The target was a secreted glycoprotein from Haloquadratum walsbyi.

Target sequence: MNRRKFLAAIGFFSLGGCSSSSEQELLIDSDFFVINSCDTVVQGSVRIKDENGGTIDQEGFLVDSGETSIFTARLQDTEEIIITVDLDHPEETTYDQTEIPAHSEEYEIDIHSDGIDVEWTDY

Starting nanobody binder, numbered sequentially along its chain: QVQLVESGGGLVRTGGSLRLSCAASGSTFGLYNFKWYRQAPGLQREWIATILFLGNPFYASSVEGRFTGSRENEETVYLYLNNLEPEDTAVYYCEVRELRTNETYWGQGTQVTVSS

Modelled complex:
């Protein structure tokens, strides 16, 4: 069983019906994989921002060397996102990657000792 | 296995304040990030706040300056809703993610209704 659940399939709906003019299928969550490619534990947070710099979501992580953490976030009706990684350990620093399309269901955030690489599944 | 209980919702007048709480039960050993979401009728669910396991809070721009998140302890967080407006009417949900297992859990929601 996935550690994350799609809310469209879970009874969190307080909406009056399944056939509203706003399609419920548009509420699909995207998975974000935080991959630690460093040789030490990494701790910090991921900020997901829309193309105007507004924060859509923020999630903390604590990931051992060579391991992966996952979280889900619902991307807003936006064309692109900015992914910001704020590290607290091994050192306090911030990395950004811009111009990331907002239409993927899966994003990989690979954390290196001197930066990040973000990749996504094309659709 | 973790269960979340939200509480503190209710009916308030415009300009009023509420304090929501979210408490985890069934496990006391997790490293938890807490998130608050809300969903108004006919709208998509909206992320509004994250409270990191070290206690640092972060907010969506739509509520920054009016809402304040805090962590009381490892299993309990609060969300203070100030200067409430009718547009804040929604069911407010708490989500927790246990950082070592990546398990996520959702509460049942608590209704906030702001009357003009």
């Amino acid at each position: 069983m996935n550690r994350r659940k799609f809310l469209a399939a879970i009874g969190f709906f307080s909406l009056g019906g399944c056939s509203s003019s706003s399609e419920q299928e548009l509420l699909i969550d995207s998975d974000f994989f935080v991959i630690n490619s460093c040789d030490t534990v990494v701790q910090g947070s991921v900020r997901i921002k829309d193309e105007n710099g507004g924060t859509i979501d923020q999630e903390g992580f604590l990931v051992d060397s060579g391991e992966t953490s996952i979280f889900t976030a619902r991307l807003q009706d936006t064309e692109e996102i900015i992914i910001t990684v704020d590290l607290d350990h091994p050192e306090e620093t911030t990395y950004d990657q811009t111009e990331i399309p907002a239409h993927s269901e899966e994003y990989e955030i690979d954390i290196h000792s001197d930066g990040i690489d973000v990749e996504w599944t094309d659709y | 296995q973790v269960q979340l209980v939200e509480s503190g919702g209710g009916l308030v007048r415009t300009g009023g304040s509420l304090r929501l709480s979210c408490a985890a039960s069934g496990s006391t050993f997790g490293l938890y990030n807490f998130k608050w979401y809300r969903q108004a009728p006919g709208l998509q669910r909206e992320w509004i706040a994250t409270i990191l396991f070290l206690g640092n809070p972060f907010y969506a721009s739509s509520v920054e300056g009016r809402f304040t998140g805090s962590r009381e302890n490892e299993e309990t967080v609060y969300l203070y809703l100030n200067n409430l407006e009718p547009e804040d009417t929604a069911v407010y949900y708490c989500e927790v993610r246990e950082l070592r297992t990546n398990e996520t859990y959702w509460g049942q929601g608590t209704q906030v209704t702001v009357s003009s």

All structures and binding changes described here were predicted computationally, and none was measured.

## Step 1: T28L, N102Q and T104S

In the binder's CDR3, N102 hydrogen-bonded to target S69 and the I70 backbone and packed against I70, while T104 grazed target R3. T28 in CDR1 had no steady contact. With T28L, N102Q and T104S together, predicted affinity was lower. No reliable complex emerged, and the loss could not be assigned to any one change.

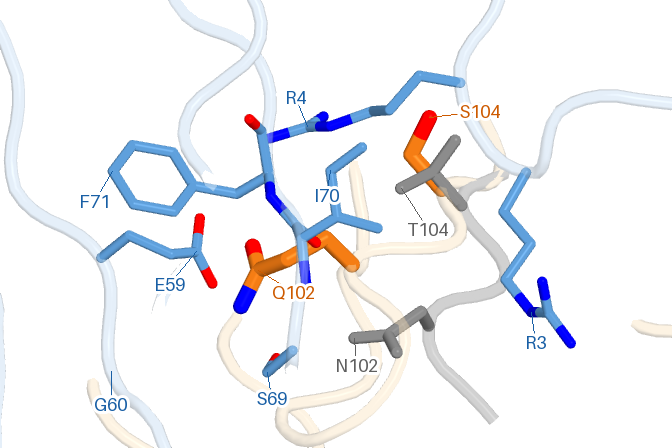
N102Q and T104S overlaid on the earlier pose near target R3, S69 and I70, with old side chains gray, new ones orange and target residues blue. Dashes in these pictures mark polar contacts in a single prediction; some don't hold up in repeat predictions, and the text doesn't count them.

## Step 2: L52N

L52N replaced a CDR2 leucine that rested against target S45. Computed binding went down, and the binder could not be placed with confidence. A polar amide may have been a poor substitute for leucine's nonpolar packing surface.

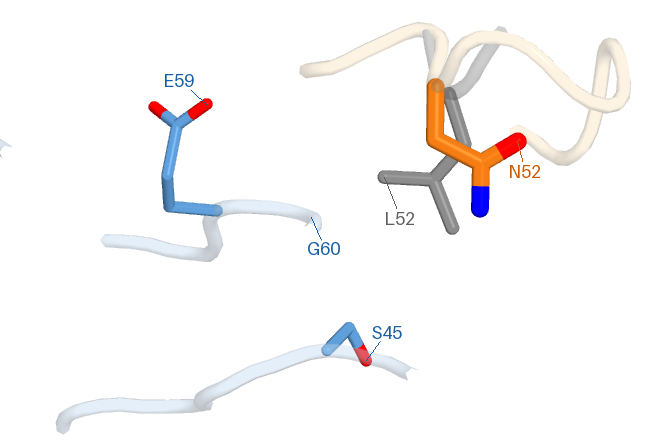
L52N overlaid on the earlier pose near target S45, E59 and G60.

## Step 3: L31D, N102Y and T104S

L31D put a negative charge where CDR1 brushed target L62. It came with N102Y, at the contact with target S69 and I70, and T104S, near target R3. By the model, this variant was less likely to bind. Its pose was uncertain, but added acid against an acidic target, or tyrosine's bulk, could have contributed.

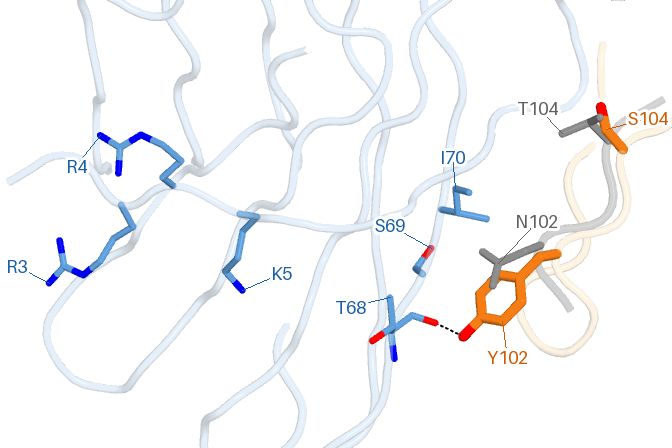
N102Y and T104S with target R3, S69 and I70.

## Step 4: N102Q

N102Q alone lengthened the binder amide that bonded to target S69 and I70. The change was expected to reduce affinity. No dependable pose resulted, suggesting that the extra methylene fitted poorly in the starting design.

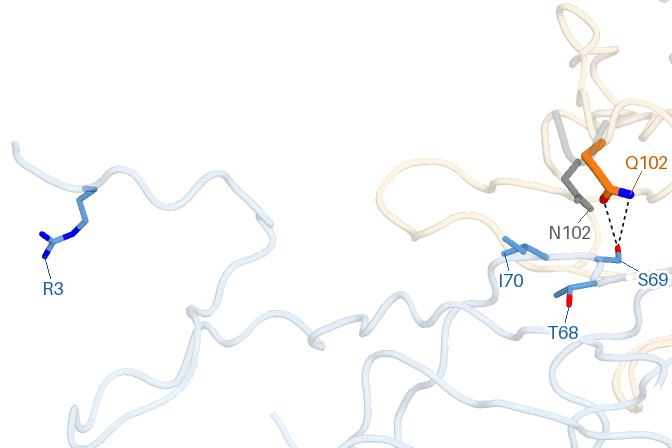
N102Q with target T68, S69 and I70.

## Step 5: K35W, T50Y and R97W

K35W, T50Y and R97W placed an aromatic residue in each CDR. K35 had formed salt bridges with target D57 and E59, and T50 had bonded to the target Q58 backbone. R97 had paired with target E59 and bonded to G60 and S69. Predicted affinity was lower, with no convincing complex. Removing positive partners for the target's acidic strand was a plausible cause, as was crowding.

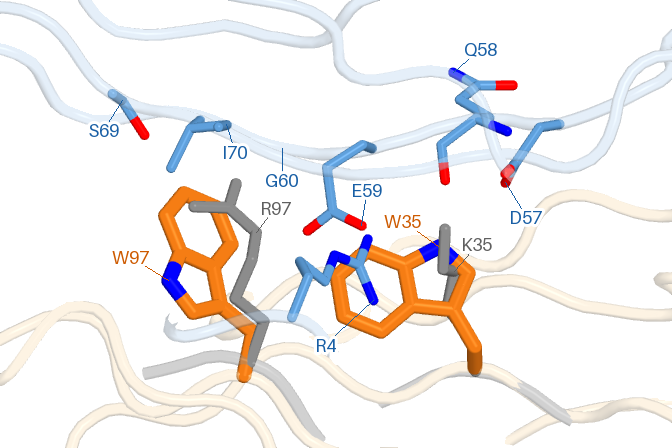
R97W and K35W overlaid on the earlier pose near target D57, E59 and S69.

## Step 6: T104S

T104S removed a methyl group from the CDR3 residue that grazed target R3. Computed binding was essentially unchanged, and the change was not kept. S104 had no steady contact, suggesting a peripheral position. The pose shifted and binder E95 no longer lay near the like-charged target E59, without net benefit.

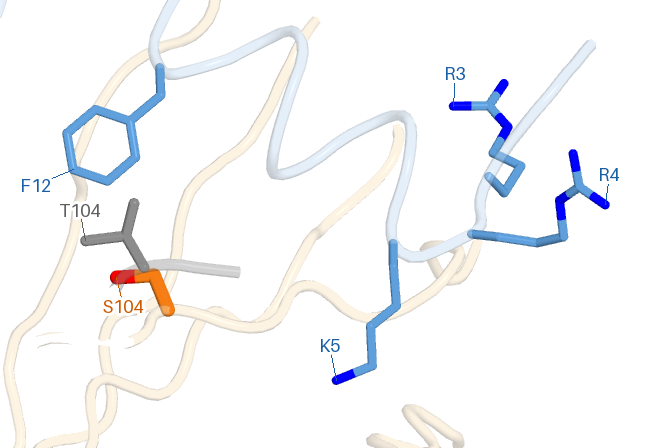
T104S with target R3, R4 and K5.

## Step 7: R97L, N102L and T104I

R97L, N102L and T104I made CDR3 more hydrophobic where it had bonded to target E59, G60, S69 and I70 and brushed R3. The model rated binding less likely and gave no clear pose. These side chains cannot form salt bridges or hydrogen bonds, which probably cost the loop its polar attachments.

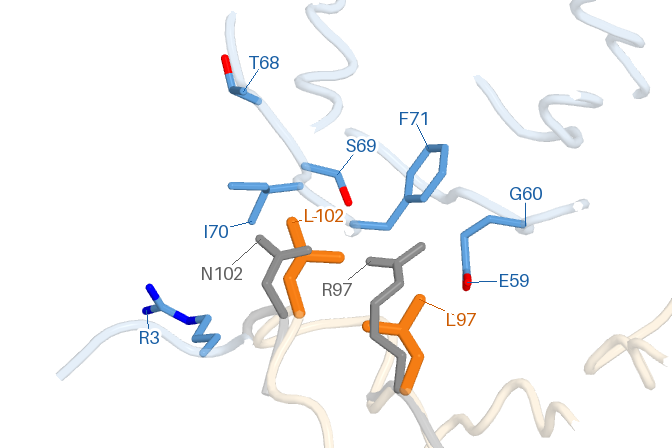
R97L and N102L overlaid on the earlier pose near target E59, S69 and I70.

## Step 8: G55D

G55D added an acidic side chain at a CDR2 position without steady target contact. Computed binding went down, and the complex was poorly defined. No direct contact explained this, although the loop may have needed glycine's flexibility, or target D88 may have repelled the aspartate.

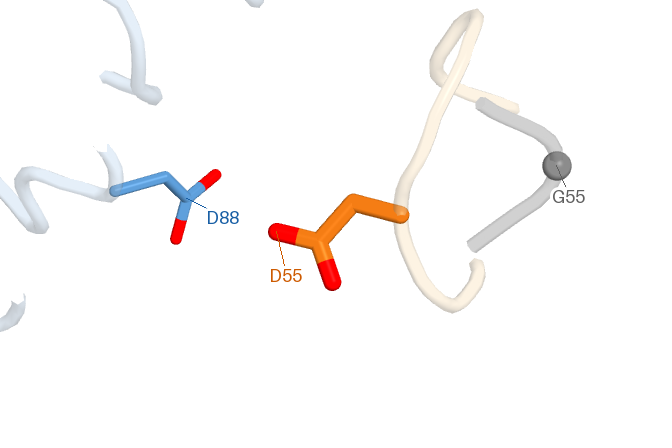
G55D overlaid on the earlier pose near target D88.

## Step 9: L54N, N102Q and T104S

L54N replaced a CDR2 leucine that lightly touched target Q43. It accompanied N102Q, at the contact with target S69 and I70, and T104S, near target R3. Predicted affinity was much higher than for the starting design, and this became the best design so far.

In a shifted pose, N54 grazed target D88, Q102 bonded to and packed against target S69, and S104 had no steady contact. Binder R45 gained a backbone hydrogen bond to target R74, and binder E95 no longer sat close to target E59. Binder N33 lost its bond to target G60, and R97 its packing against target E59. N102Q alone had been unfavorable and T104S neutral, which implicated L54N or the combination, but L54N was never tested alone.

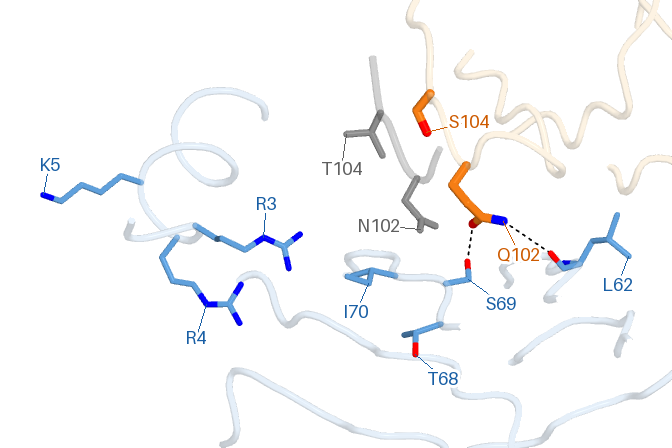
N102Q and T104S with target R3, T68, S69 and I70.

## Step 10: T50R, N54S and R100K

The new best design received T50R and N54S in CDR2 and R100K in CDR3. T50 had packed against target Q58 and bonded to its backbone, whereas N54 and R100 only skimmed target D88 and L62, respectively. Computed binding went down sharply, leaving no reliable pose. Arginine may have been too large for the threonine site, although that change was not isolated.

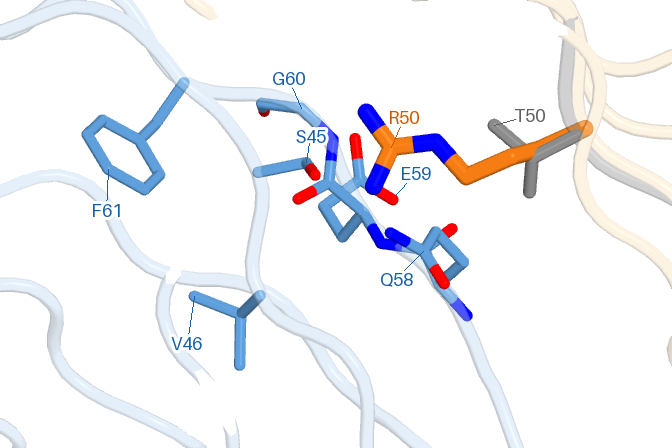
T50R overlaid on the earlier pose near target S45, Q58 and E59.

## Step 11: R100K

R100K alone kept the positive charge where CDR3 skimmed target L62. It was expected to reduce affinity. K100 packed against L62, but the backbone bond between binder R45 and target R74 disappeared, a loss that may have outweighed the local gain.

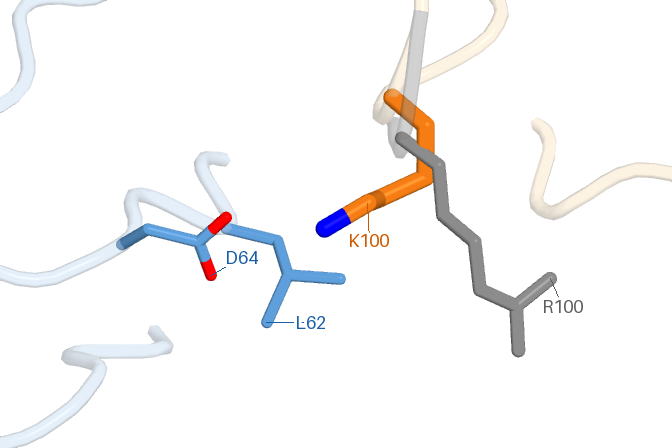
R100K with target L62 and D64.

## Step 12: T50S, R97Y and Q102L

T50S trimmed the binder residue lying against target Q58. R97Y replaced the partner of target E59, S69 and I70, and Q102L removed the amide bonded to target S69. By the model, the variant was far less likely to bind, and its placement was uncertain. As in step 7, losing CDR3's charge and hydrogen bonds was a likely contributor.

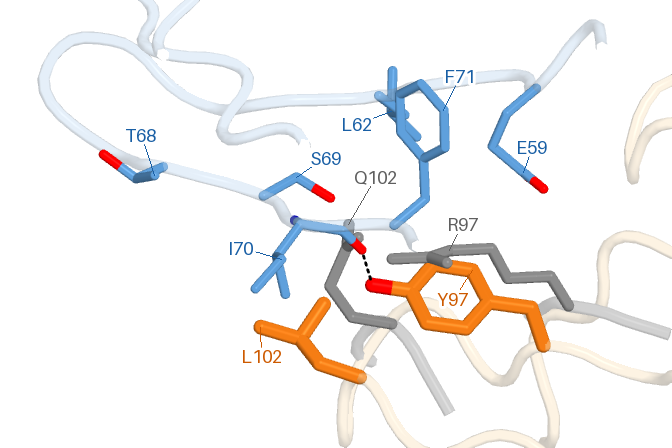
R97Y and Q102L with target E59, S69 and I70.

## Step 13: L99K

L99K introduced a charge where CDR3 lightly touched target G60 and L62. Predicted affinity was much lower, and no trustworthy complex was obtained. Despite the target's overall acidity, this patch probably favored a nonpolar side chain.

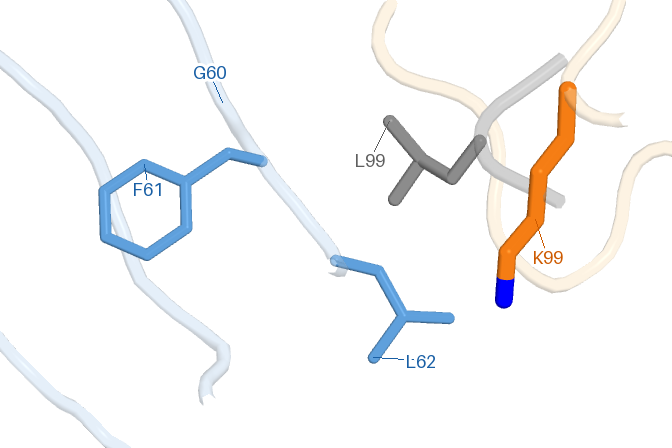
L99K overlaid on the earlier pose near target G60, F61 and L62.

## Step 14: Y32L

Y32L replaced a CDR1 tyrosine that had no steady target contact. Computed binding went up, and the change was carried forward. L32 made no steady contact either, but binder L99 now packed against target F61, and binder R100 packed against target L62 and formed a salt bridge with D64. The bond from binder R45 to target R74 was lost. The benefit appeared indirect, perhaps arising from how CDR3 settled.

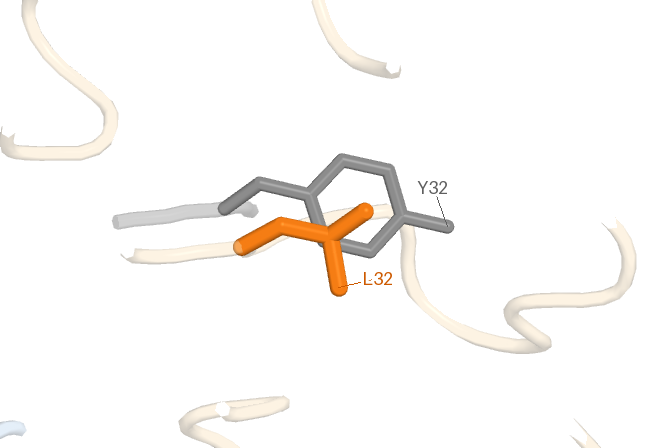
Y32L, with no target residue close enough to be drawn.

## Step 15: T28L

T28L altered another CDR1 position lacking steady target contact. It was expected to enhance affinity and joined the best design so far. L28 itself gained no steady contact. Elsewhere, binder N33 bonded to target E59, R45 regained its bond to target R74, and L99 packed against target G60 in place of L62, while binder W47 lost its packing against target Q58. The effect again seemed indirect. T28L had also been part of the unfavorable step 1, so that combined result had been a poor guide to its effect here.

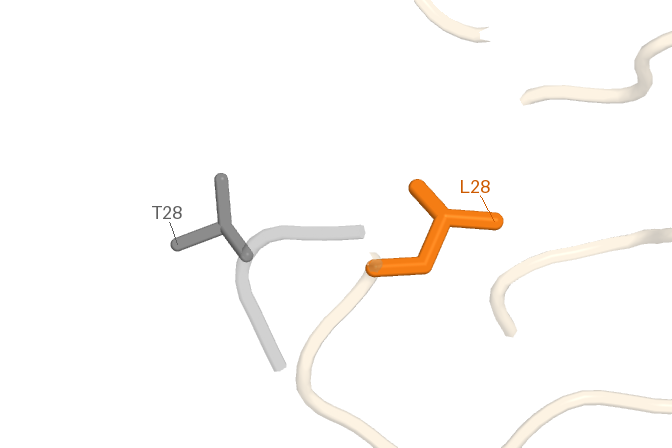
T28L with the old binder overlaid on the new pose and no target residue close enough to be drawn.

## Step 16: K35H

K35H replaced the CDR1 lysine that formed salt bridges with target D57 and E59. Predicted affinity was far lower. H35 made only a hydrogen bond to E59, and the pose shifted, separating framework Q44 and R45 from target R74 and framework W47 from target T55. Shorter and mostly uncharged, histidine probably could not anchor the acidic pair.

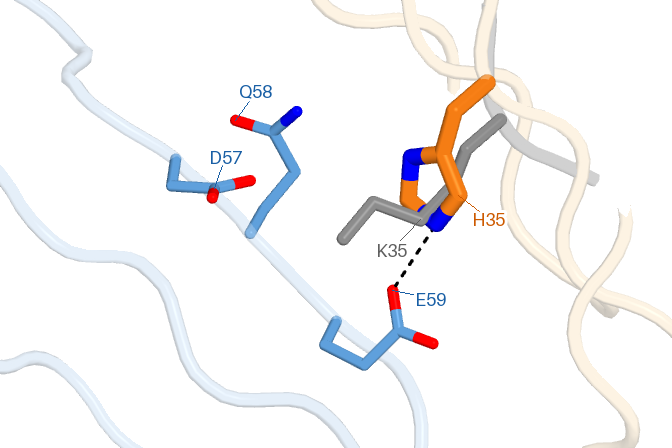
K35H with target D57, Q58 and E59.

## Final design and target preferences

The best design overall came from step 15 and carried T28L, Y32L, L54N, N102Q and T104S. Its interface was modelled with confidence, and its predicted affinity was much higher than that of the starting design.

Final sequence: QVQLVESGGGLVRTGGSLRLSCAASGSLFGLLNFKWYRQAPGLQREWIATILFNGNPFYASSVEGRFTGSRENEETVYLYLNNLEPEDTAVYYCEVRELRTQESYWGQGTQVTVSS

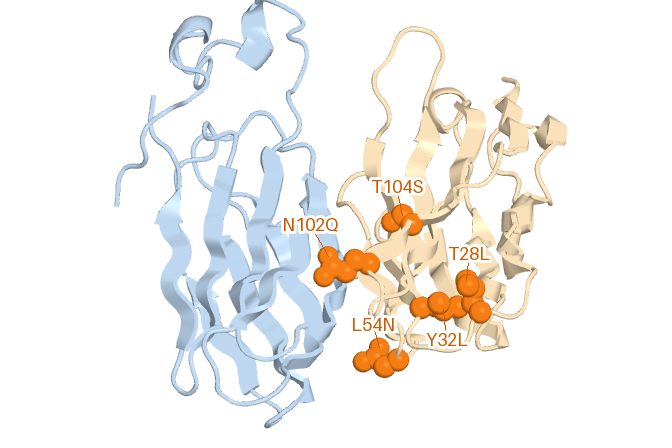
The final complex, with the target pale blue, the binder pale orange and side chains that differ from the start as orange spheres.

The predictions favored long, positive side chains at binder positions 35 and 97, facing the target strand bearing D57 and E59. Around them, they favored a compact T50 against target Q58, nonpolar L52 against target S45, and nonpolar L99 against target G60 and F61. Arginine was preferred to lysine at binder position 100. An amide at 102 suited target S69, with glutamine favored only in combination. Framework Q44, R45 and W47 extended the interface to target L26, L27, R74 and T55 through D57, but were never varied.

Leucines at binder positions 28 and 32 raised predicted affinity without steady target contact. The predictions argued against removing the positive anchors or introducing aspartate at 55 or lysine at 99. Less certainly, because these changes came in groups, they also disfavored bulky residues at 50 and hydrophobic or aromatic ones at 102.